Researcher: The target is a type II toxin-antitoxin system RelE/ParE family toxin from Gammaproteobacteria.
Target sequence: MNIYKNKVFDKWATKEGIDNEILLKAIKEIESGLFDANLGGNIVKKRVAVGGRGKSGGVRTLLAYQFGNKAFFVYGFAKNVRANIKEDELKALKLYANTLLGYSDKELTKAVQAGVLFEIKNNG
Starting nanobody, numbered straight along the chain: QVQLVESGGSLVQPGGSLRLSCAASGRKLSRVDQGWFRQAPGKEREFVAAIMWEIQTMNYADSAKGRFTLSRDNTKNTVYLQMNSLKPDDTAVYYCAAFRSFNFRNDIVVRWYWGQGTQVTVSS

Predicted starting complex, target first:
Amino acid sequence: MNIYKNKVFDKWATKEGIDNEILLKAIKEIESGLFDANLGGNIVKKRVAVGGRGKSGGVRTLLAYQFGNKAFFVYGFAKNVRANIKEDELKALKLYANTLLGYSDKELTKAVQAGVLFEIKNNG
Amino acid sequence: QVQLVESGGSLVQPGGSLRLSCAASGRKLSRVDQGWFRQAPGKEREFVAAIMWEIQTMNYADSAKGRFTLSRDNTKNTVYLQMNSLKPDDTAVYYCAAFRSFNFRNDIVVRWYWGQGTQVTVSS
Repeated sequence: MNIYKNKVFDKWATKEGIDNEILLKAIKEIESGLFDANLGGNIVKKRVAVGGRGKSGGVRTLLAYQFGNKAFFVYGFAKNVRANIKEDELKALKLYANTLLGYSDKELTKAVQAGVLFEIKNNG
Repeated sequence: QVQLVESGGSLVQPGGSLRLSCAASGRKLSRVDQGWFRQAPGKEREFVAAIMWEIQTMNYADSAKGRFTLSRDNTKNTVYLQMNSLKPDDTAVYYCAAFRSFNFRNDIVVRWYWGQGTQVTVSS
């Protein structure tokens, strides 16, 4: 499984205390069918728990785009009482998935080398 | 606010060529993904082509590969779609679009900006 974050997600995840080990565990759980919702458009919703180190602990909601042997993290939020993504935001994320599906392995490698995407490695 | 204005849509014969332009005005769209979508009568809006801003990597739908070419003029804040070897199935309203993603408070916020569209008609 090749796992990627975009810059916006990487910055947000760091701020929220979501490290790569949490993301790797989330992907393994999603692969085994353990996720909170299938939103269509190759998007799954996954809640993760975070500790209170320098940031309030709690639950964060992530969206993972999953295409074959690839997964992308590009969206998340920390508001536990606001449980749902707005319909217009979900529509926007589904359309964005179309742009991600079209990139080749060469283009994804180029994007990682350019710092546009960050690859999450299993062999930490 | 961001305004996207498409131009260049026209009636052409099969085998012909068109160049669509998308000019952005208002807030600058630096460091965002930009692209083209299209919608034929009675069909859903579909992806055509997109550019990853920082490395100018282009991504094309299968229906566009080999026939359409995306380019960008950073000095004019304009994206172009060169369409060659046009077919009747390419008849549609073509929409320019830009995707923004950013951190706000404890959330990631996402939004597509859309133009009003330009009609392309390929008729024998």
Every structure and every verdict on binding here is computed; none has been measured. In the first round, what does Ile55Phe/Val110Pro/Trp112Ile do, with one substitution in CDR2 and two in CDR3?

Modeller: Predicted affinity decreases sharply, so the starting sequence stays the working design. Before the change, Ile55 packs on the target's Lys110 and Ala111, and Val110 on its Tyr75, Glu89 and Leu93. Trp112 lies against the target's Ala92, Leu95, Tyr96 and Thr99, and its side chain hydrogen-bonds to the backbone of Ala92. The model cannot place the new side chains reliably, so the contacts don't settle the cause. One likely factor is that isoleucine has no polar group to replace tryptophan's hydrogen bond.

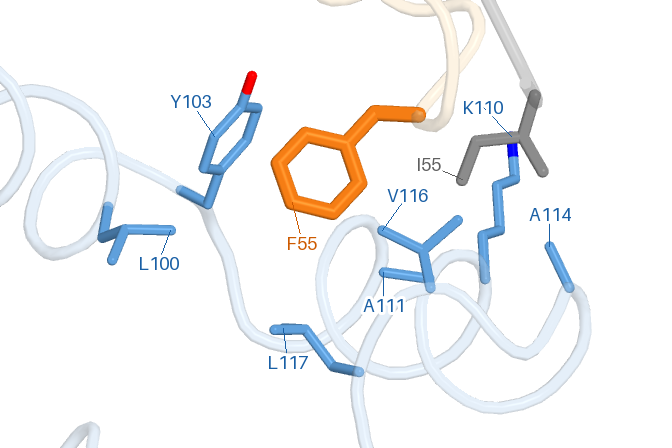
Ile55Phe, with the old side chain in gray, the new one in orange, and target residues including Lys110, Ala111 and Val116 in blue. These views use one predicted model apiece and draw its polar contacts as dashes; the description keeps to bonds found in a majority of the models.

Researcher: Next come three CDR3 substitutions, Asn103Val/Arg105Asp/Ile108Asn. How do they fare?

Modeller: They are predicted to be badly damaging, and the working design is unchanged. In it, Asn103 packs on the target's Trp12, and the backbone of Arg105 hydrogen-bonds to Lys15. Ile108 sits among the target's Val8, Phe9, Trp12 and Tyr75, and pairs backbone to backbone with Gly76. Again the replacements have no dependable position. Polar asparagine probably suits Ile108's largely apolar surroundings poorly, but the three effects cannot be separated.

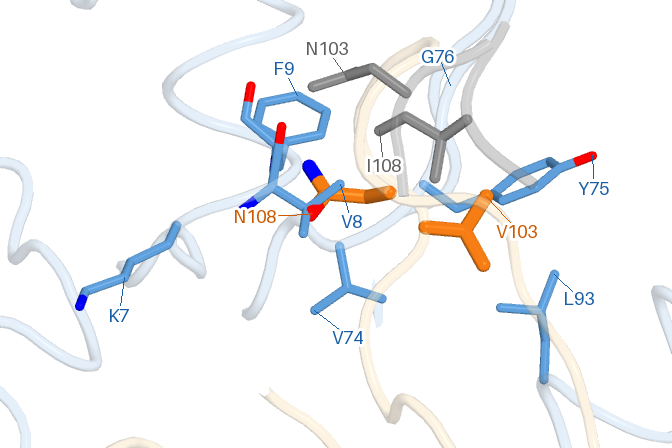
Ile108Asn and Asn103Val, laid onto the earlier design's pose, near the target's Val8, Phe9, Tyr75 and Gly76.

Researcher: What about Asp33Leu in CDR1 with Asp107Val and Ile108Ala in CDR3?

Modeller: Predicted binding is stronger, and this triple becomes the working design. Asp33 packs on the target's Tyr96 and hydrogen-bonds to it; Leu33 gives up that bond but packs on both Tyr96 and Tyr103. Asp107 loses its packing on Phe77 and its side chain's bond to the backbone of Ala78, while Val107 only grazes the target. Ala108 keeps just Tyr75, by packing and a backbone hydrogen bond. Elsewhere, the backbones of Met52 and Thr57 now hydrogen-bond to the target's Tyr103. Leucine's apolar surface plausibly suits the two tyrosines, though no single substitution can claim the gain.

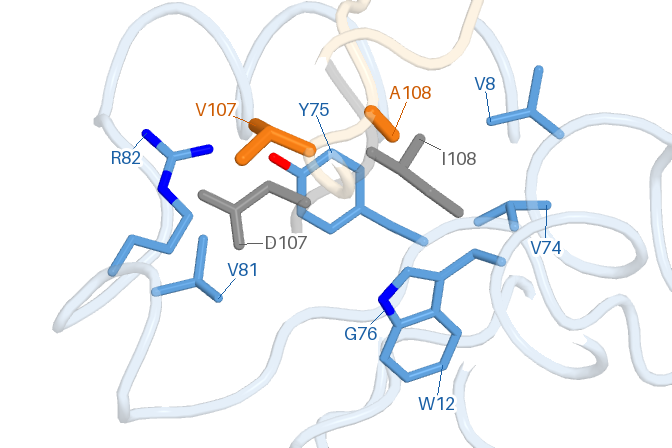
Ile108Ala and Asp107Val in CDR3, with the target's Val8, Tyr75, Gly76 and Arg82.

Researcher: On that design, what happens with Ser101Ala/Asn103Ser/Trp112Phe, all in CDR3?

Modeller: The variant is predicted to bind far more weakly and is not kept. Ala101 does pack on the target's Val8, which Ser101 only brushes. But Asn103's side chain, now hydrogen-bonded to the backbone of Val8, gives way to a serine that makes only slight contact. Phe112 keeps Leu95 and loses Ala92 and Tyr96. Phenylalanine is aromatic but cannot make tryptophan's hydrogen bond, which may be part of the cost.

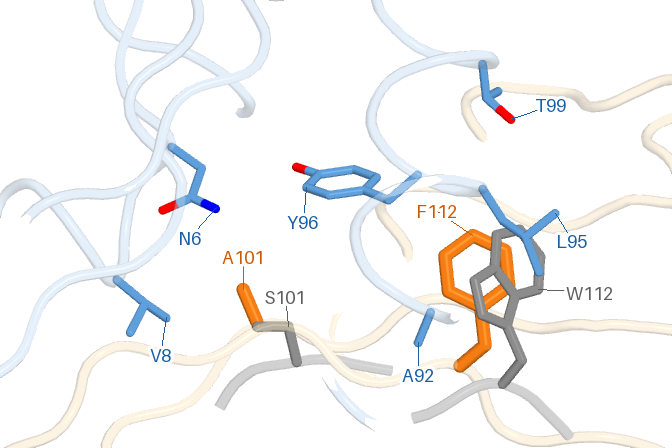
Trp112Phe and Ser101Ala, with the target's Val8, Ala92, Leu95 and Tyr96.

Researcher: And Phe99Leu/Asn106Phe/Val110Pro, again within CDR3?

Modeller: These are expected to hurt badly, so the working design stands. Phe99 packs on the target's Ala92 and Tyr96, while Leu99 reaches only Tyr96. Asn106 rests on the target's Lys15, which Phe106 hardly meets. Pro110 holds Tyr75 and Leu93 but loses Glu89. Away from these sites, Asn103 drops its bond to Val8. The loss of an aromatic ring beside Tyr96 may matter, but the round doesn't isolate it.

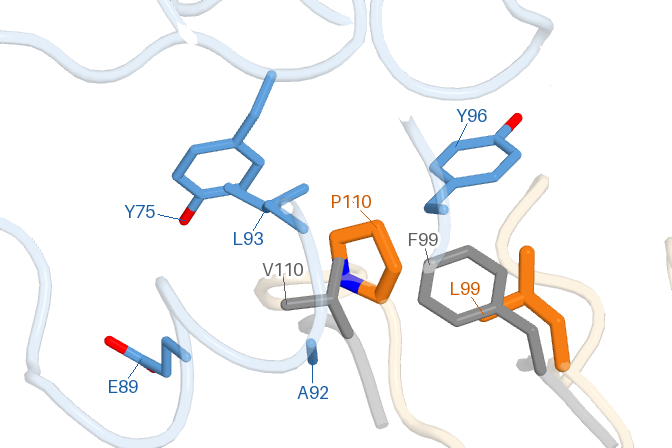
Val110Pro and Phe99Leu, with the target's Glu89, Ala92, Leu93 and Tyr96.

Researcher: Now one substitution in each CDR: Leu33Ile/Glu54Met/Asn106Gly. What is the result?

Modeller: Predicted affinity falls steeply, and the substitutions are dropped. Ile33 still packs on the target's Tyr96 but no longer on Tyr103. Glu54 has a salt bridge with the target's Lys7; Met54 merely skims Val116. Gly106 loses the contact with Lys15. The clearest suspect is Met54, which has no charge to pair with the lysine, though the other two changes may contribute.

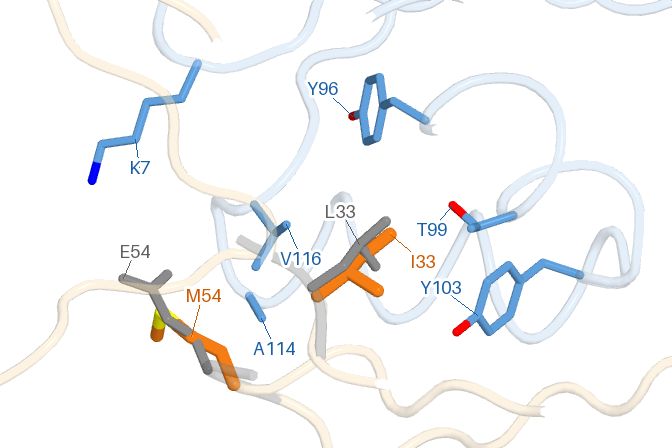
Leu33Ile and Glu54Met, with the target's Lys7, Tyr96, Tyr103 and Val116.

Researcher: How does the working design take Val32Thr in CDR1, Ile51Val in CDR2 and Phe99Ile in CDR3?

Modeller: Poorly: much weaker binding is predicted, and nothing is carried forward. Val32 packs on the target's Tyr96, but Thr32 has no lasting contact. Position 51 touches Tyr103 only faintly either way. Ile99 keeps Tyr96 and loses Ala92. At unchanged positions, Glu54 loses its salt bridge to Lys7 and Met52 its backbone bond to Tyr103. As with leucine at 99, the missing ring is a plausible factor, not a proven one.

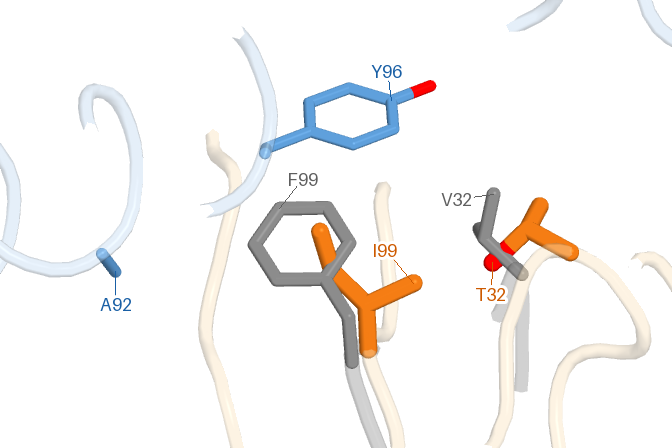
Phe99Ile and Val32Thr, with the target's Ala92 and Tyr96.

Researcher: Then consider Met52Ile in CDR2 with Ser101Lys and Ala108Pro in CDR3.

Modeller: The set is predicted to be severely damaging, leaving the working design as it was. Met52 packs on the target's Tyr103 and bonds to it through its backbone. Ala108 does the same with Tyr75, and Ser101 lies loosely by Val8. None of the three new residues settles into a trustworthy position, so the contacts cannot explain the drop. A charged lysine near apolar Val8 seems a poor match, but that is only an inference.

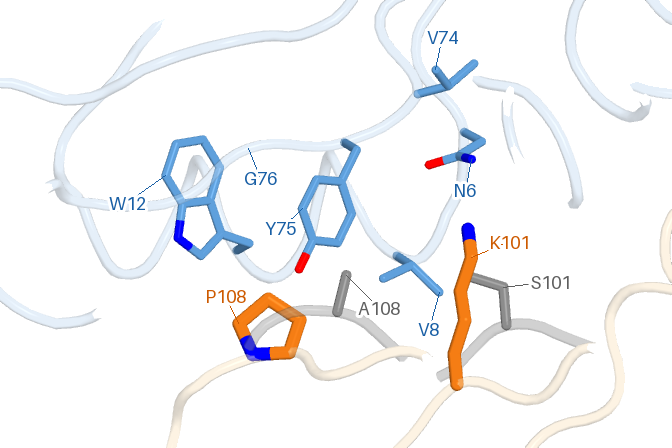
Ala108Pro and Ser101Lys, with the target's Val8, Trp12, Tyr75 and Gly76.

Researcher: What do the CDR3 substitutions Ser101Leu/Asn103Ile/Val110Pro do?

Modeller: Predicted affinity increases, and the working design now includes all three. Leu101 packs on the target's Val8, where Ser101 had little hold. Ile103 gives up the hydrogen bond to the backbone of Val8 and keeps only a light touch. Pro110 retains Glu89 and Leu93 but not Tyr75. Elsewhere, Leu33 adds Thr99 and Ile55 adds Ala114. Apolar leucine against apolar valine is a reasonable source of benefit, but the credit remains shared.

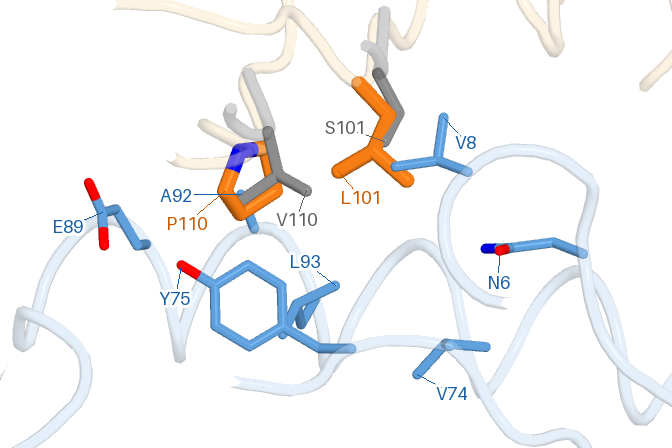
Val110Pro and Ser101Leu, with the target's Val8, Tyr75, Glu89 and Leu93.

Researcher: From there, how does Ile55Phe/Asn106Gly/Trp112Ile perform?

Modeller: It is predicted to bind far more weakly, so the working design holds. Ile55 now packs on the target's Ala111, Ala114 and Val116; Phe55 misses Ala114. Gly106 gains a backbone hydrogen bond to Trp12. Ile112 keeps only Ala92, without the hydrogen bond. The whole binder also shifts, and the backbones of Ala50 and Met52 lose their bonds to Tyr103. Isoleucine's smaller, ringless side chain probably leaves much of tryptophan's contact unfilled.

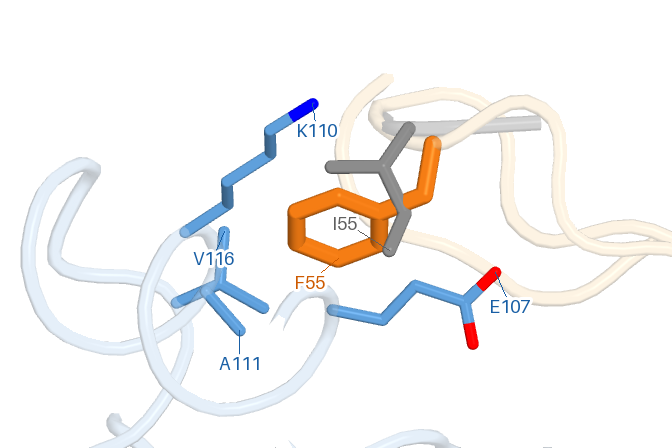
Ile55Phe, with the old binder laid onto the new pose, near the target's Lys110, Ala111 and Val116.

Researcher: And Thr57Asn in CDR2 with Phe99Ile and Trp112Ile in CDR3?

Modeller: Predicted binding is weaker, though the fall is less steep than in the previous round; the substitutions are not kept. Thr57 packs on the target's Glu107 and Lys110, and its backbone bonds to Tyr103. Asn57 packs on Tyr103 and Glu107 without that bond. Ile99 trades Ala92 for Leu95, Ile112 keeps only Ala92, and Leu33 loses both tyrosines. Ile103 gains Lys11 and Trp12, but this apparently doesn't compensate for two lost aromatic side chains.

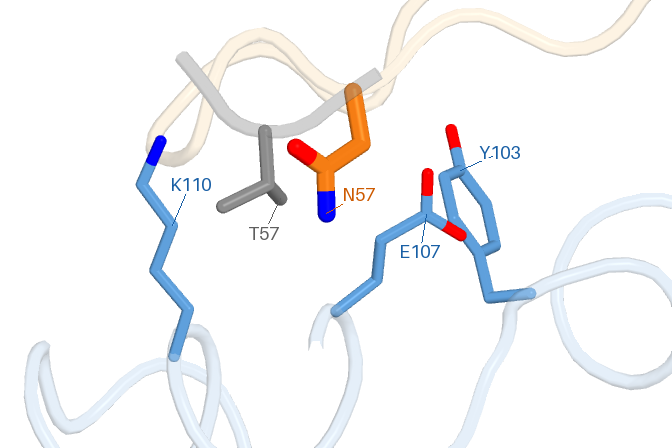
Thr57Asn, with the target's Tyr103, Glu107 and Lys110.

Researcher: Suppose position 57 takes arginine instead: Thr57Arg/Phe99Ile/Trp112Ile?

Modeller: That is expected to hurt severely, and the working design remains. Arg57 forms a salt bridge with the target's Glu107, and its side chain hydrogen-bonds to the backbone of Gly102. Yet Ile99 loses Tyr96, Ile112 again keeps only Ala92, and the binder shifts until Leu33 touches none of its former partners. The new charge pair seems unable to offset the lost apolar and aromatic packing.

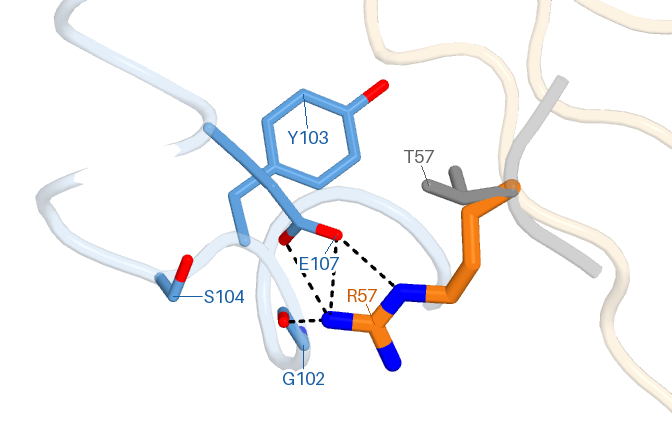
Thr57Arg, with the old binder laid onto the new pose, near the target's Gly102, Tyr103 and Glu107.

Researcher: What follows from Val32Pro in CDR1 with Ile55Val and Asn59Arg in CDR2?

Modeller: The set is predicted to be tolerated, with affinity about the same; it brings no gain, so it is not carried forward. Pro32 loses Val32's contact with the target's Tyr96. Val55 keeps Ala111, Ala114 and Val116, as expected of a similar apolar side chain. Arg59 keeps Asn59's bond to the backbone of Thr99 and adds one to that of Asn98.

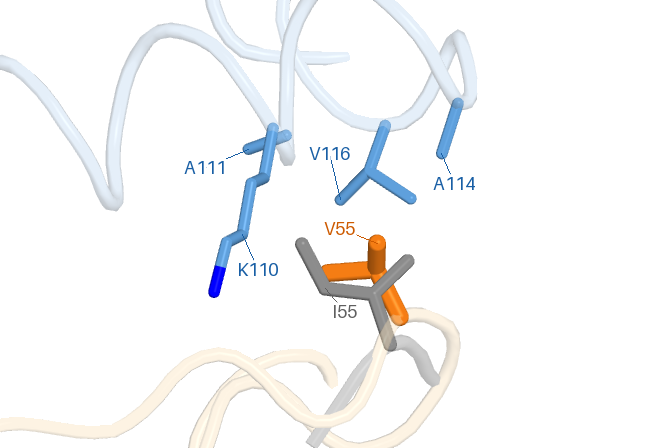
Ile55Val, with the target's Lys110, Ala111, Ala114 and Val116.

Researcher: How about Thr57Arg/Val107Ala/Trp112Ile?

Modeller: A large loss of affinity is predicted, and the working design is untouched. Arg57 again pairs with the target's Glu107, but now sits close to Lys110, where like charges should repel. Ala107 exchanges Arg82 for Phe77. Ile112 holds Ala92 and Leu95 but loses Tyr96 and the hydrogen bond. Glu54 also loses its salt bridge to Lys7.

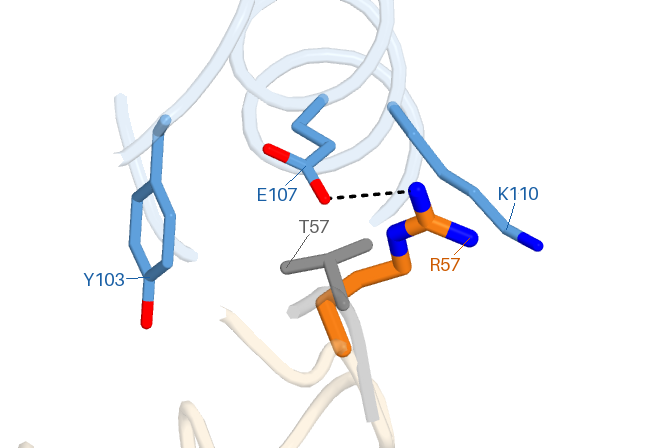
Thr57Arg, with the target's Tyr103, Glu107 and Lys110.

Researcher: And Asn59Glu in CDR2 with Leu101Met and Val107Gly in CDR3?

Modeller: These are predicted to be strongly damaging, so the working design stays. Asn59's side chain bonds to the backbone of the target's Thr99 and packs on Gly102 and Tyr103. Leu101 covers Val8, and Val107 lies on Arg82. The new residues have no reliable placement, so the contacts leave the cause open. Glycine, at least, has no side chain to cover Arg82.

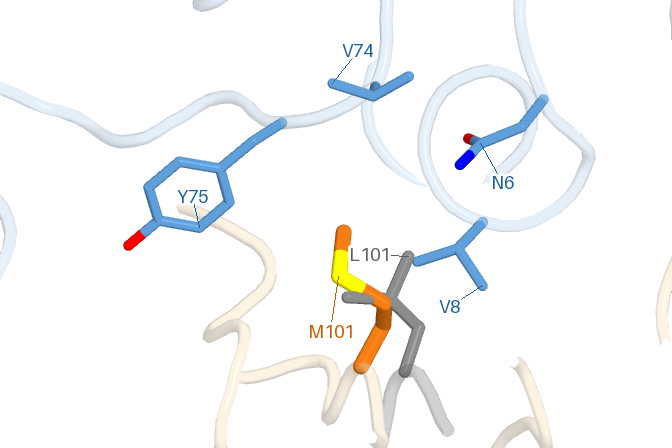
Leu101Met, with the target's Asn6, Val8, Val74 and Tyr75.

Researcher: Which design finishes best, and what does this target want from a binder?

Modeller: The best is the working design set by Ser101Leu/Asn103Ile/Val110Pro on top of Asp33Leu/Asp107Val/Ile108Ala. Its predicted affinity is far higher than the start's, and its modelled interface is moderately confident.
Final sequence: QVQLVESGGSLVQPGGSLRLSCAASGRKLSRVLQGWFRQAPGKEREFVAAIMWEIQTMNYADSAKGRFTLSRDNTKNTVYLQMNSLKPDDTAVYYCAAFRLFIFRNVAVPRWYWGQGTQVTVSS

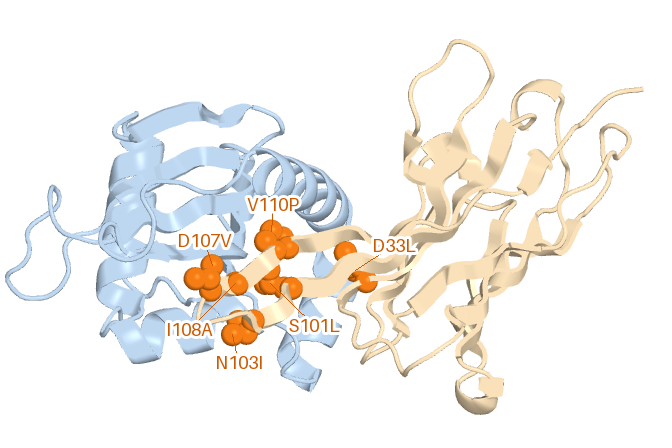
The whole final complex, with the target in pale blue, the binder in pale orange, and the side chains that differ from the start as orange spheres.

The predictions favor an aromatic, apolar core. Keep tryptophan at 112, against the target's Ala92, Leu95 and Tyr96: every round with isoleucine or phenylalanine there is predicted to be worse. Keep phenylalanine at 99 too, since leucine and isoleucine both appear only in losing rounds. Leucine at 33 suits the target's tyrosines, and leucine at 101 suits Val8, though both arrived in company.

Around that core, position 54 favors a negative charge facing Lys7. Position 55 favors a modest apolar side chain: valine is tolerated, while phenylalanine appears only in losing rounds, both alongside Trp112Ile. Threonine at 57 is the safer choice, as arginine's pairing with Glu107 never rescues its rounds. At 59, asparagine works and arginine is tolerated, while glutamate falls in a losing set. Small alanine at 108 belongs to a winning set, whereas asparagine and proline there do not.

Some doubts remain. Proline at 110 appears in both winning and losing rounds, so its own effect is unknown. Because substitutions were always made in threes, all of these are leanings, not isolated effects.